User: The target is a Cellulomonas transferase: MRACAVQIESVDGAVRRYRRHPNGGGLVEVTATVAESATVHESAYVESGSVLGDGTHVGPGCWIESGARIGTDVTVGQNAHLGSGSRIGDGARIGANARLGTSVVVAAGARVAIDARVADRGVVLDRRRARSSDFQTAA

The starting minibinder is: MKKEITLKVELKTVEEKKEARFILVMAAAGIVENSEEDTVIVITLSVVKEDGTTLTERITVTPED

Co-folded model of the target and the binder:
């Protein structure tokens, strides 16, 4: 079976190289740190500098932008888009088709709804742990 | 028999270029991996900004031995 090499060369001379991740076959930029036990679906794409922890599962069609930090045992639903520098805590669940902006923080164990849109620098808390009083965020 | 496919794609915005890159890389990888012939795909993505400057990326997808 033949594998491919993917290289992207930018006008400033920067070069990004991608290889298939052994567990699931997703394309992973070589500077990313993806645990061997993490599953990255063959149609998923992991950009430079991202970190994916043990036991994490990235579904089909997902796009993990540069510098994202994803903890252990995270599930990322199909077609989710995680923006640059986002941090996803251990055990979090990212719903299908969710779109997280840049530098979003998802707390450990938190659940991001299917189709959710989380603005740049947004914070998603574990609702069971964070709910101790009535509060609400302005829309 | 060896085959080389080249594409030049001009986009309107940097965001469109990022989206196109994602789609085109995945498509090209599939083609190269499933081709009976050695196939190389080279894609040039460009955005010409309002001030006339051009942002360019060259994607090269090659089979590995």
């Amino acid at each position: 079976m033949r594998a491919c090499a993917v290289q992207i060369e930018s006008v400033d001379g920067a070069v990004r190289r991608y290889r298939r991740h052994p567990n699931g076959g997703g394309l992973v930029e070589v500077t990313a740190t993806v645990a061997e036990s993490a599953t990255v679906h063959e149609s998923a794409y992991v950009e430079s500098g991202s970190v994916l922890g043990d036991g994490t599962h990235v579904g089909p069609g997902c796009w993990i932008e540069s510098g994202a930090r994803i903890g252990t045992d995270v599930t990322v639903g199909q077609n989710a888009h995680l923006g640059s520098g986002s941090r996803i805590g251990d055990g979090a669940r990212i719903g299908a088709n969710a779109r997280l902006g840049t530098s979003v923080v998802v707390a450990a164990g938190a659940r991001v709804a299917i189709d959710a849109r989380v603005a740049d620098r947004g914070v998603v808390l574990d609702r069971r742990r964070a709910r101790s009083s009535d509060f609400q965020t302005a829309a | 028999m060896k085959k080389e496919i080249t594409l030049k794609v001009e986009l309107k915005t940097v965001e469109e270029k990022k989206e196109a890159r994602f789609i085109l890389v995945m498509a090209a990888a599939g083609i190269v991996e499933n081709s009976e012939e050695d196939t190389v795909i080279v894609i040039t993505l460009s955005v010409v900004k309002e001030d006339g400057t051009t942002l360019t990326e060259r994607i090269t997808v090659t089979p590995e031995d």

Model: Every structure and binding change discussed here is a computer prediction, with no laboratory measurement behind it.

User: As a first step, do the binder swaps p.Arg21Phe, p.Glu37Asp, p.Arg58Ser and p.Glu64Asp together affect binding?

Model: Yes, they weaken predicted binding, so the starting design remains the reference, our best so far. Helix residue 21 gains contact with target Tyr45 and Trp63 but loses its salt bridge to Glu47. Strand residue 58 loses one to target Glu9. In the loops, Asp37 adds a backbone hydrogen bond to target Arg2, and Asp64 still pairs with target Arg19. The lost bridges may matter, but no swap is isolated.

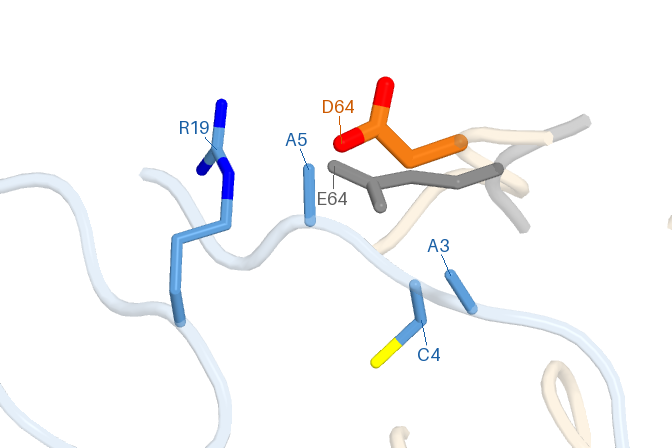
The p.Glu64Asp swap beside target Ala3, Cys4, Ala5 and Arg19, with the old side chain gray, the new orange and the target blue. The close-ups each come from a single predicted structure, whose polar contacts are dashed; the text counts only contacts that most of the models share.

User: Where does p.Glu19Asn stand relative to the reference?

Model: Level with it in the prediction, so it isn't kept. Either side chain only grazes target Trp63 from the helix, which may be why the charge matters little.

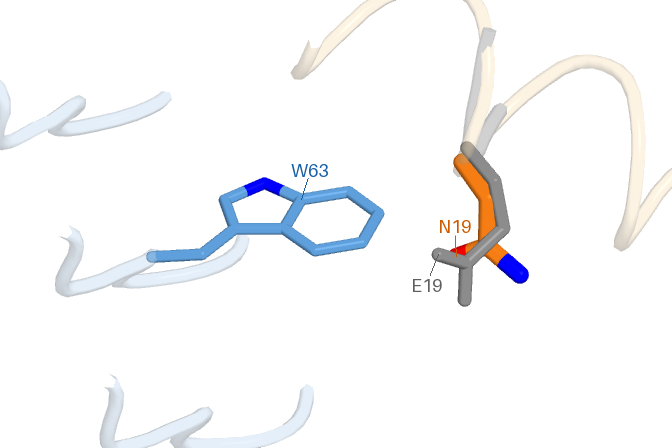
The p.Glu19Asn swap near target Trp63.

User: Is p.Glu19Asn with p.Phe22Arg a better binder?

Model: Yes, it is predicted to be, and becomes the reference. Asn19 still skims target Trp63, while Arg22 on the helix lies against target Tyr45 and Trp63, as phenylalanine did. Since Asn19 alone is neutral, arginine probably supplies the gain, perhaps through attraction between its positive charge and the aromatic rings.

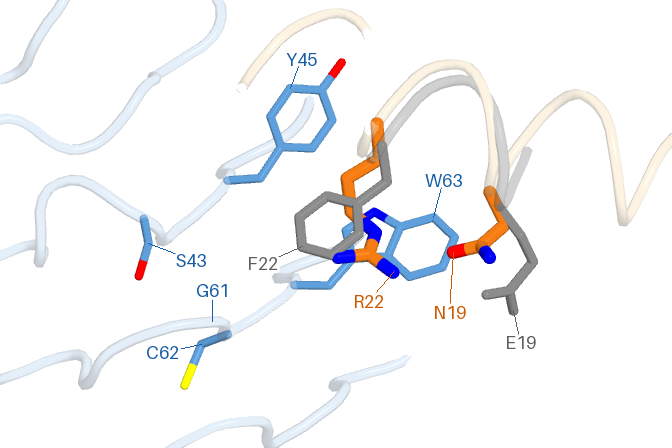
The p.Phe22Arg and p.Glu19Asn swaps with target Tyr45 and Trp63.

User: Does p.Thr62Glu do anything to binding?

Model: Yes, it weakens computed binding and is dropped. This strand residue keeps its backbone hydrogen bond to target Ala5, but binder Glu64 loses its packing against Ala5, and binder Glu33 its packing against target Arg2. Threonine's branched side chain favors strands, so it may hold this end in place better.

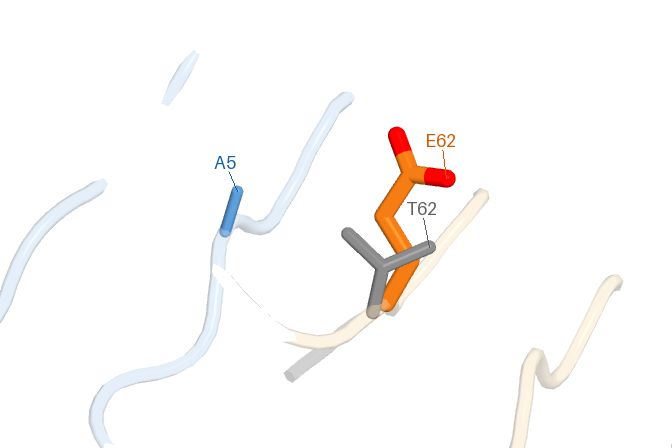
The p.Thr62Glu swap opposite target Ala5.

User: Where does the combination of p.Lys18Arg, p.Glu33Asp, p.Arg58Lys and p.Thr62Glu stand?

Model: Behind the reference, as modelled. On the helix, Arg18 preserves lysine's contacts with target Trp63 and Glu65, while Asp33 keeps the bridge to target Arg20 but lets go of Met1 and Arg2. Lys58 loses the bridge to target Glu9. Glu62 retains its backbone bond, but is unfavorable alone, so the others need not be responsible.

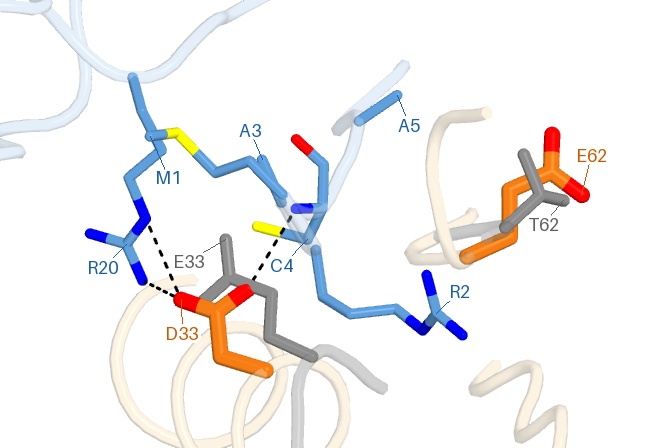
The p.Glu33Asp and p.Thr62Glu swaps near target Arg2, Cys4, Ala5 and Arg20.

User: Does p.Glu57Asp make a better binder?

Model: Yes, the prediction favors it, and it becomes the reference. The shorter strand side chain stays against target Ile8 and trades a salt bridge with Arg16 for a hydrogen bond to Ser10. That close polar fit seems to outweigh the bridge, even though binder Val25 and Met26 each lose a contact.

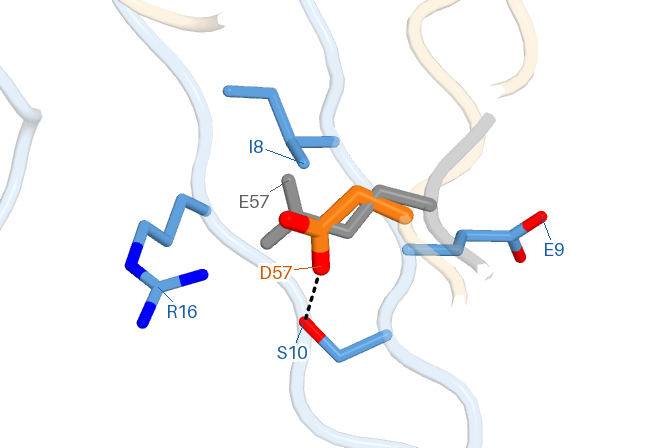
The p.Glu57Asp swap among target Ile8, Ser10 and Arg16.

User: Does p.Lys18Glu change binding at all?

Model: Not really, it is predicted to be neutral and isn't kept. Lysine touches target Trp63 and pairs with Glu65, whereas glutamate pairs with target Arg16 instead. With both charges within reach, one bridge apparently substitutes for the other.

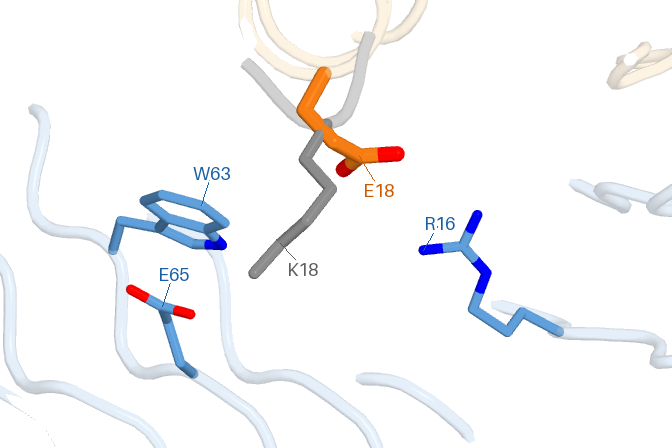
The p.Lys18Glu swap with target Arg16, Trp63 and Glu65.

User: How do p.Arg22Glu, p.Thr54Asn, p.Ile59Arg and p.Glu64His together compare with the reference?

Model: They fall far behind in the prediction, with no reliable bound arrangement to inspect. In the reference, Arg22 meets the target's aromatic pair, strand residue Thr54 brushes target Val11, Ile59 rests on target Ile8, and Glu64 lies along target Ala3 to Ala5. Reversing one charge and introducing another at a hydrophobic contact could both hurt, but the effects can't be separated.

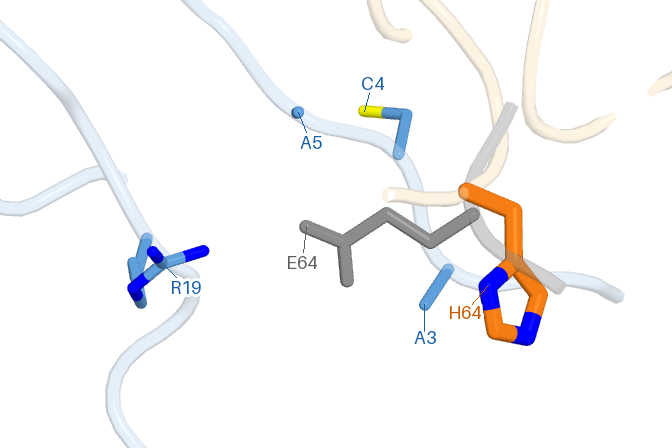
The p.Glu64His swap, overlaid on the earlier pose, near target Ala3, Cys4, Ala5 and Arg19.

User: Is p.Ile59Lys on its own a better binder?

Model: No, it is predicted to be far poorer, and its placement is uncertain. The original strand isoleucine makes a hydrophobic contact with target Ile8. A flexible, charged side chain probably suits that spot badly, which would also fit the previous step's arginine.

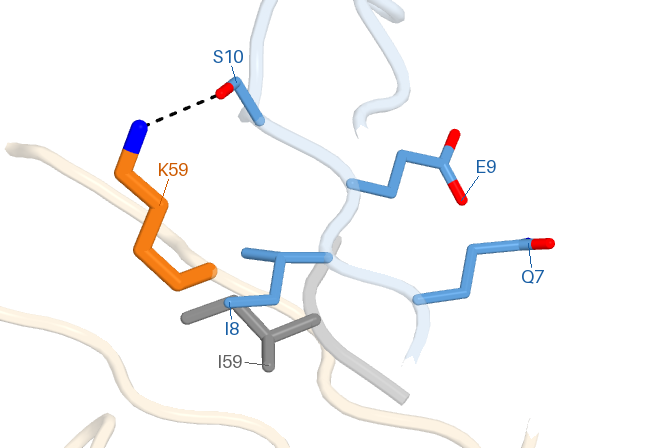
The p.Ile59Lys swap beside target Gln7 through Ser10.

User: Do p.Arg21Tyr, p.Glu33Arg, p.Glu37Gln and p.Arg58Glu together affect binding?

Model: Yes, they greatly weaken predicted binding, leaving no trustworthy complex. In the reference, Arg21 touches target Ile8, Glu33 pairs with target Arg20, Glu37 grazes target Arg2, and Arg58 bonds to the backbone of target Glu9. The reversals at 33 and 58 could put like charges together, though neither is tested alone.

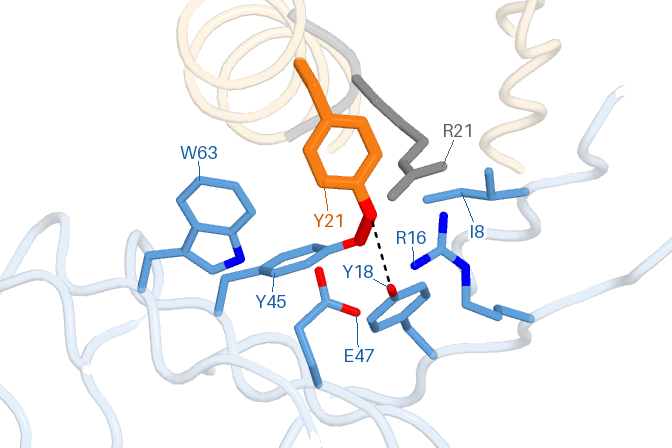
The p.Arg21Tyr swap near target Ile8, Arg16, Tyr45 and Trp63.

User: Where does a variant with p.Lys17Arg, p.Ser35Tyr, p.Asp38Pro and p.Arg58Lys stand?

Model: Ahead in the prediction, so all four enter the reference. Helix residue 17, previously without a steady contact, now brushes target Ser10. In the loop, residue 35 goes from grazing target Arg2 to a backbone hydrogen bond with it, while Pro38 gives up aspartate's bridge to Arg2. Lys58 keeps the backbone bond to target Glu9. Proline might stiffen the loop helpfully, but the gain belongs to the group.

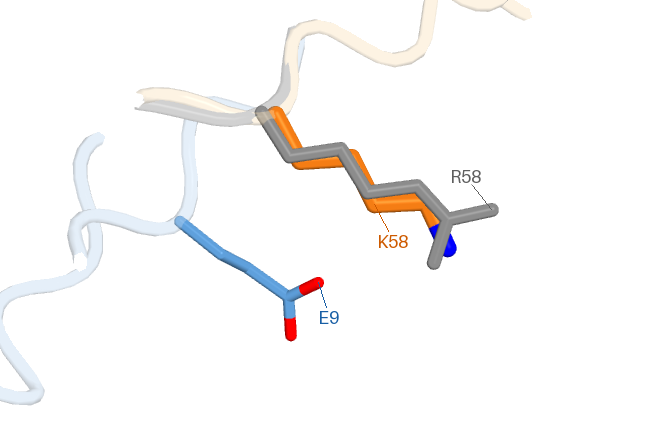
The p.Arg58Lys swap opposite target Glu9.

User: Do p.Asn19Asp, p.Arg21Ile, p.Arg22Ser and p.Asp57Gln together give a better binder?

Model: No, a much poorer one by prediction. Residues 19 and 22 both lose target Trp63, although Ser22 still reaches Tyr45. Residue 21 shifts from target Ile8 to Trp63, and Gln57 loses the hydrogen bond to target Ser10. Undoing two earlier favorable choices, at 22 and 57, plausibly contributes.

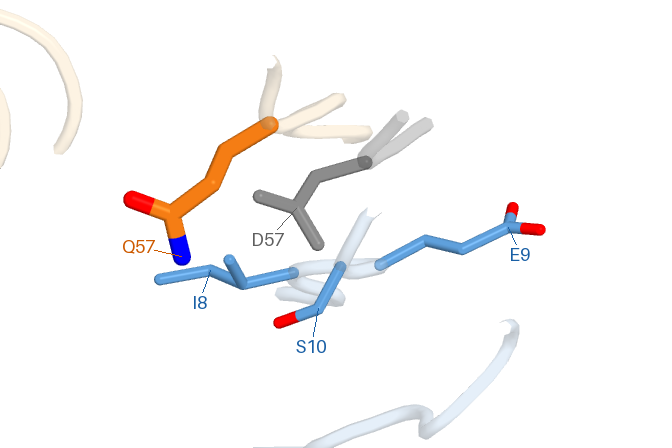
The p.Asp57Gln swap near target Ile8, Glu9 and Ser10.

User: Does p.Asp57Asn do anything to binding?

Model: Yes, it sharply weakens modelled binding. Asparagine keeps both the contact with target Ile8 and the hydrogen bond to Ser10, and binder Val32 loses target Cys4. Those contacts hardly explain so large a drop. The negative charge may matter, with target Arg16 nearby, and the earlier glutamate suggests length matters too.

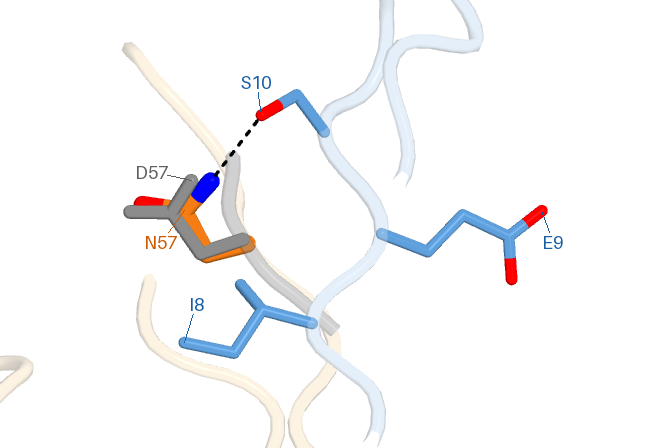
The p.Asp57Asn swap near target Ile8, Glu9 and Ser10.

User: Where does p.Glu37Gln stand?

Model: Level with the reference in predicted binding, and it isn't adopted. Both loop residues only skim target Arg2, so this charge seems dispensable.

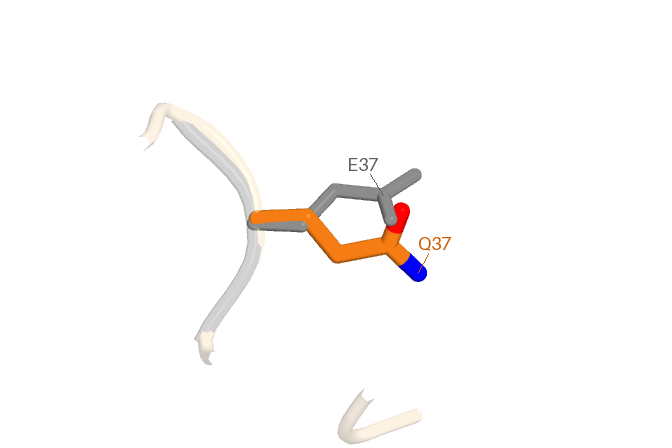
The p.Glu37Gln swap, with no target residue close enough to draw.

User: Is p.Tyr35Phe a better binder?

Model: No, they are computed to be on par, so tyrosine stays. The hydrogen bond to target Arg2 comes from the loop's backbone and survives, suggesting the hydroxyl adds little.

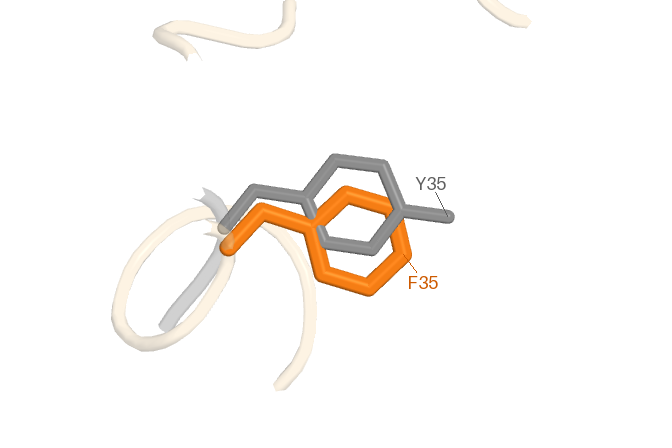
The p.Tyr35Phe swap, with no target residue within drawing range.

User: Does p.Lys58Arg affect binding?

Model: Not really, the prediction is neutral, and lysine stays. Both make the same backbone bond to target Glu9. This suggests that Lys58 contributes little to the gain of the group it arrived with.

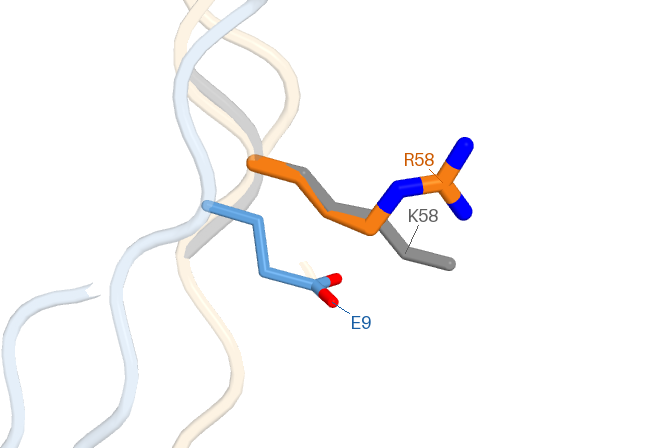
The p.Lys58Arg swap opposite target Glu9.

User: Where does p.Arg22Phe stand?

Model: Far behind the reference in the prediction. Phenylalanine still meets target Tyr45 and Trp63, though binder Asn19 loses Trp63. This single reversal supports crediting arginine earlier, and suggests that hydrophobic contact alone is not what these rings prefer.

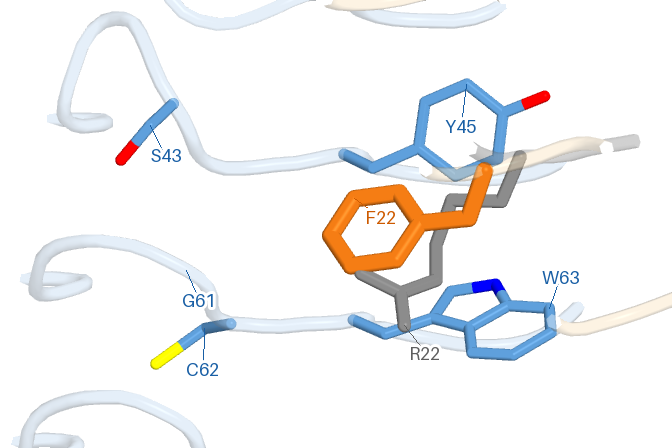
The p.Arg22Phe swap against target Tyr45 and Trp63.

User: Which design is best overall, and what does this target want?

Model: The current reference, predicted to bind far better than the start, with a confidently modelled interface. It carries p.Lys17Arg, p.Glu19Asn, p.Phe22Arg, p.Ser35Tyr, p.Asp38Pro, p.Glu57Asp and p.Arg58Lys: MKKEITLKVELKTVEERKNARRILVMAAAGIVENYEEPTVIVITLSVVKEDGTTLTDKITVTPED

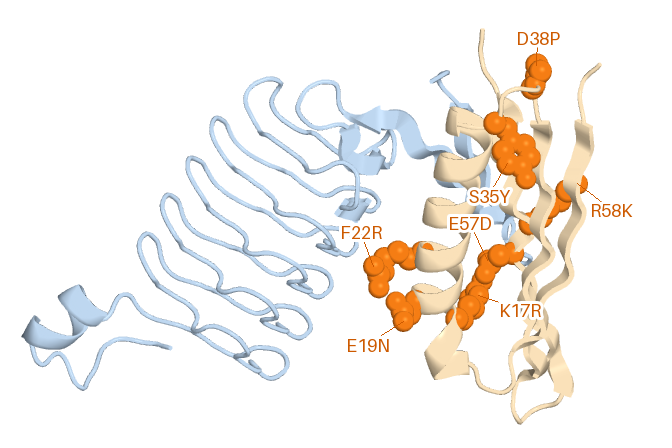
The final complex, with the target pale blue, the binder pale orange and changed side chains as orange spheres.

The predictions favor a binder strand whose backbone, at positions 56, 58, 60 and 62, pairs with target Val11, Glu9, Gln7 and Ala5. Along it, they prefer short, acidic Asp57 beside target Ser10, hydrophobic Ile59 against target Ile8, and threonine over glutamate at 62.

On the helix, they favor Arg22 against target Tyr45 and Trp63. Binder Val25, Met26 and Val32 supply hydrophobic contacts, and Glu33 pairs with target Arg20, though none is tested alone. Binder positions 18, 19, 35, 37 and 58 tolerate the swaps tried singly.

The clearest things to avoid, by prediction, are phenylalanine at 22, a neutral amide at 57 and a positive charge at 59.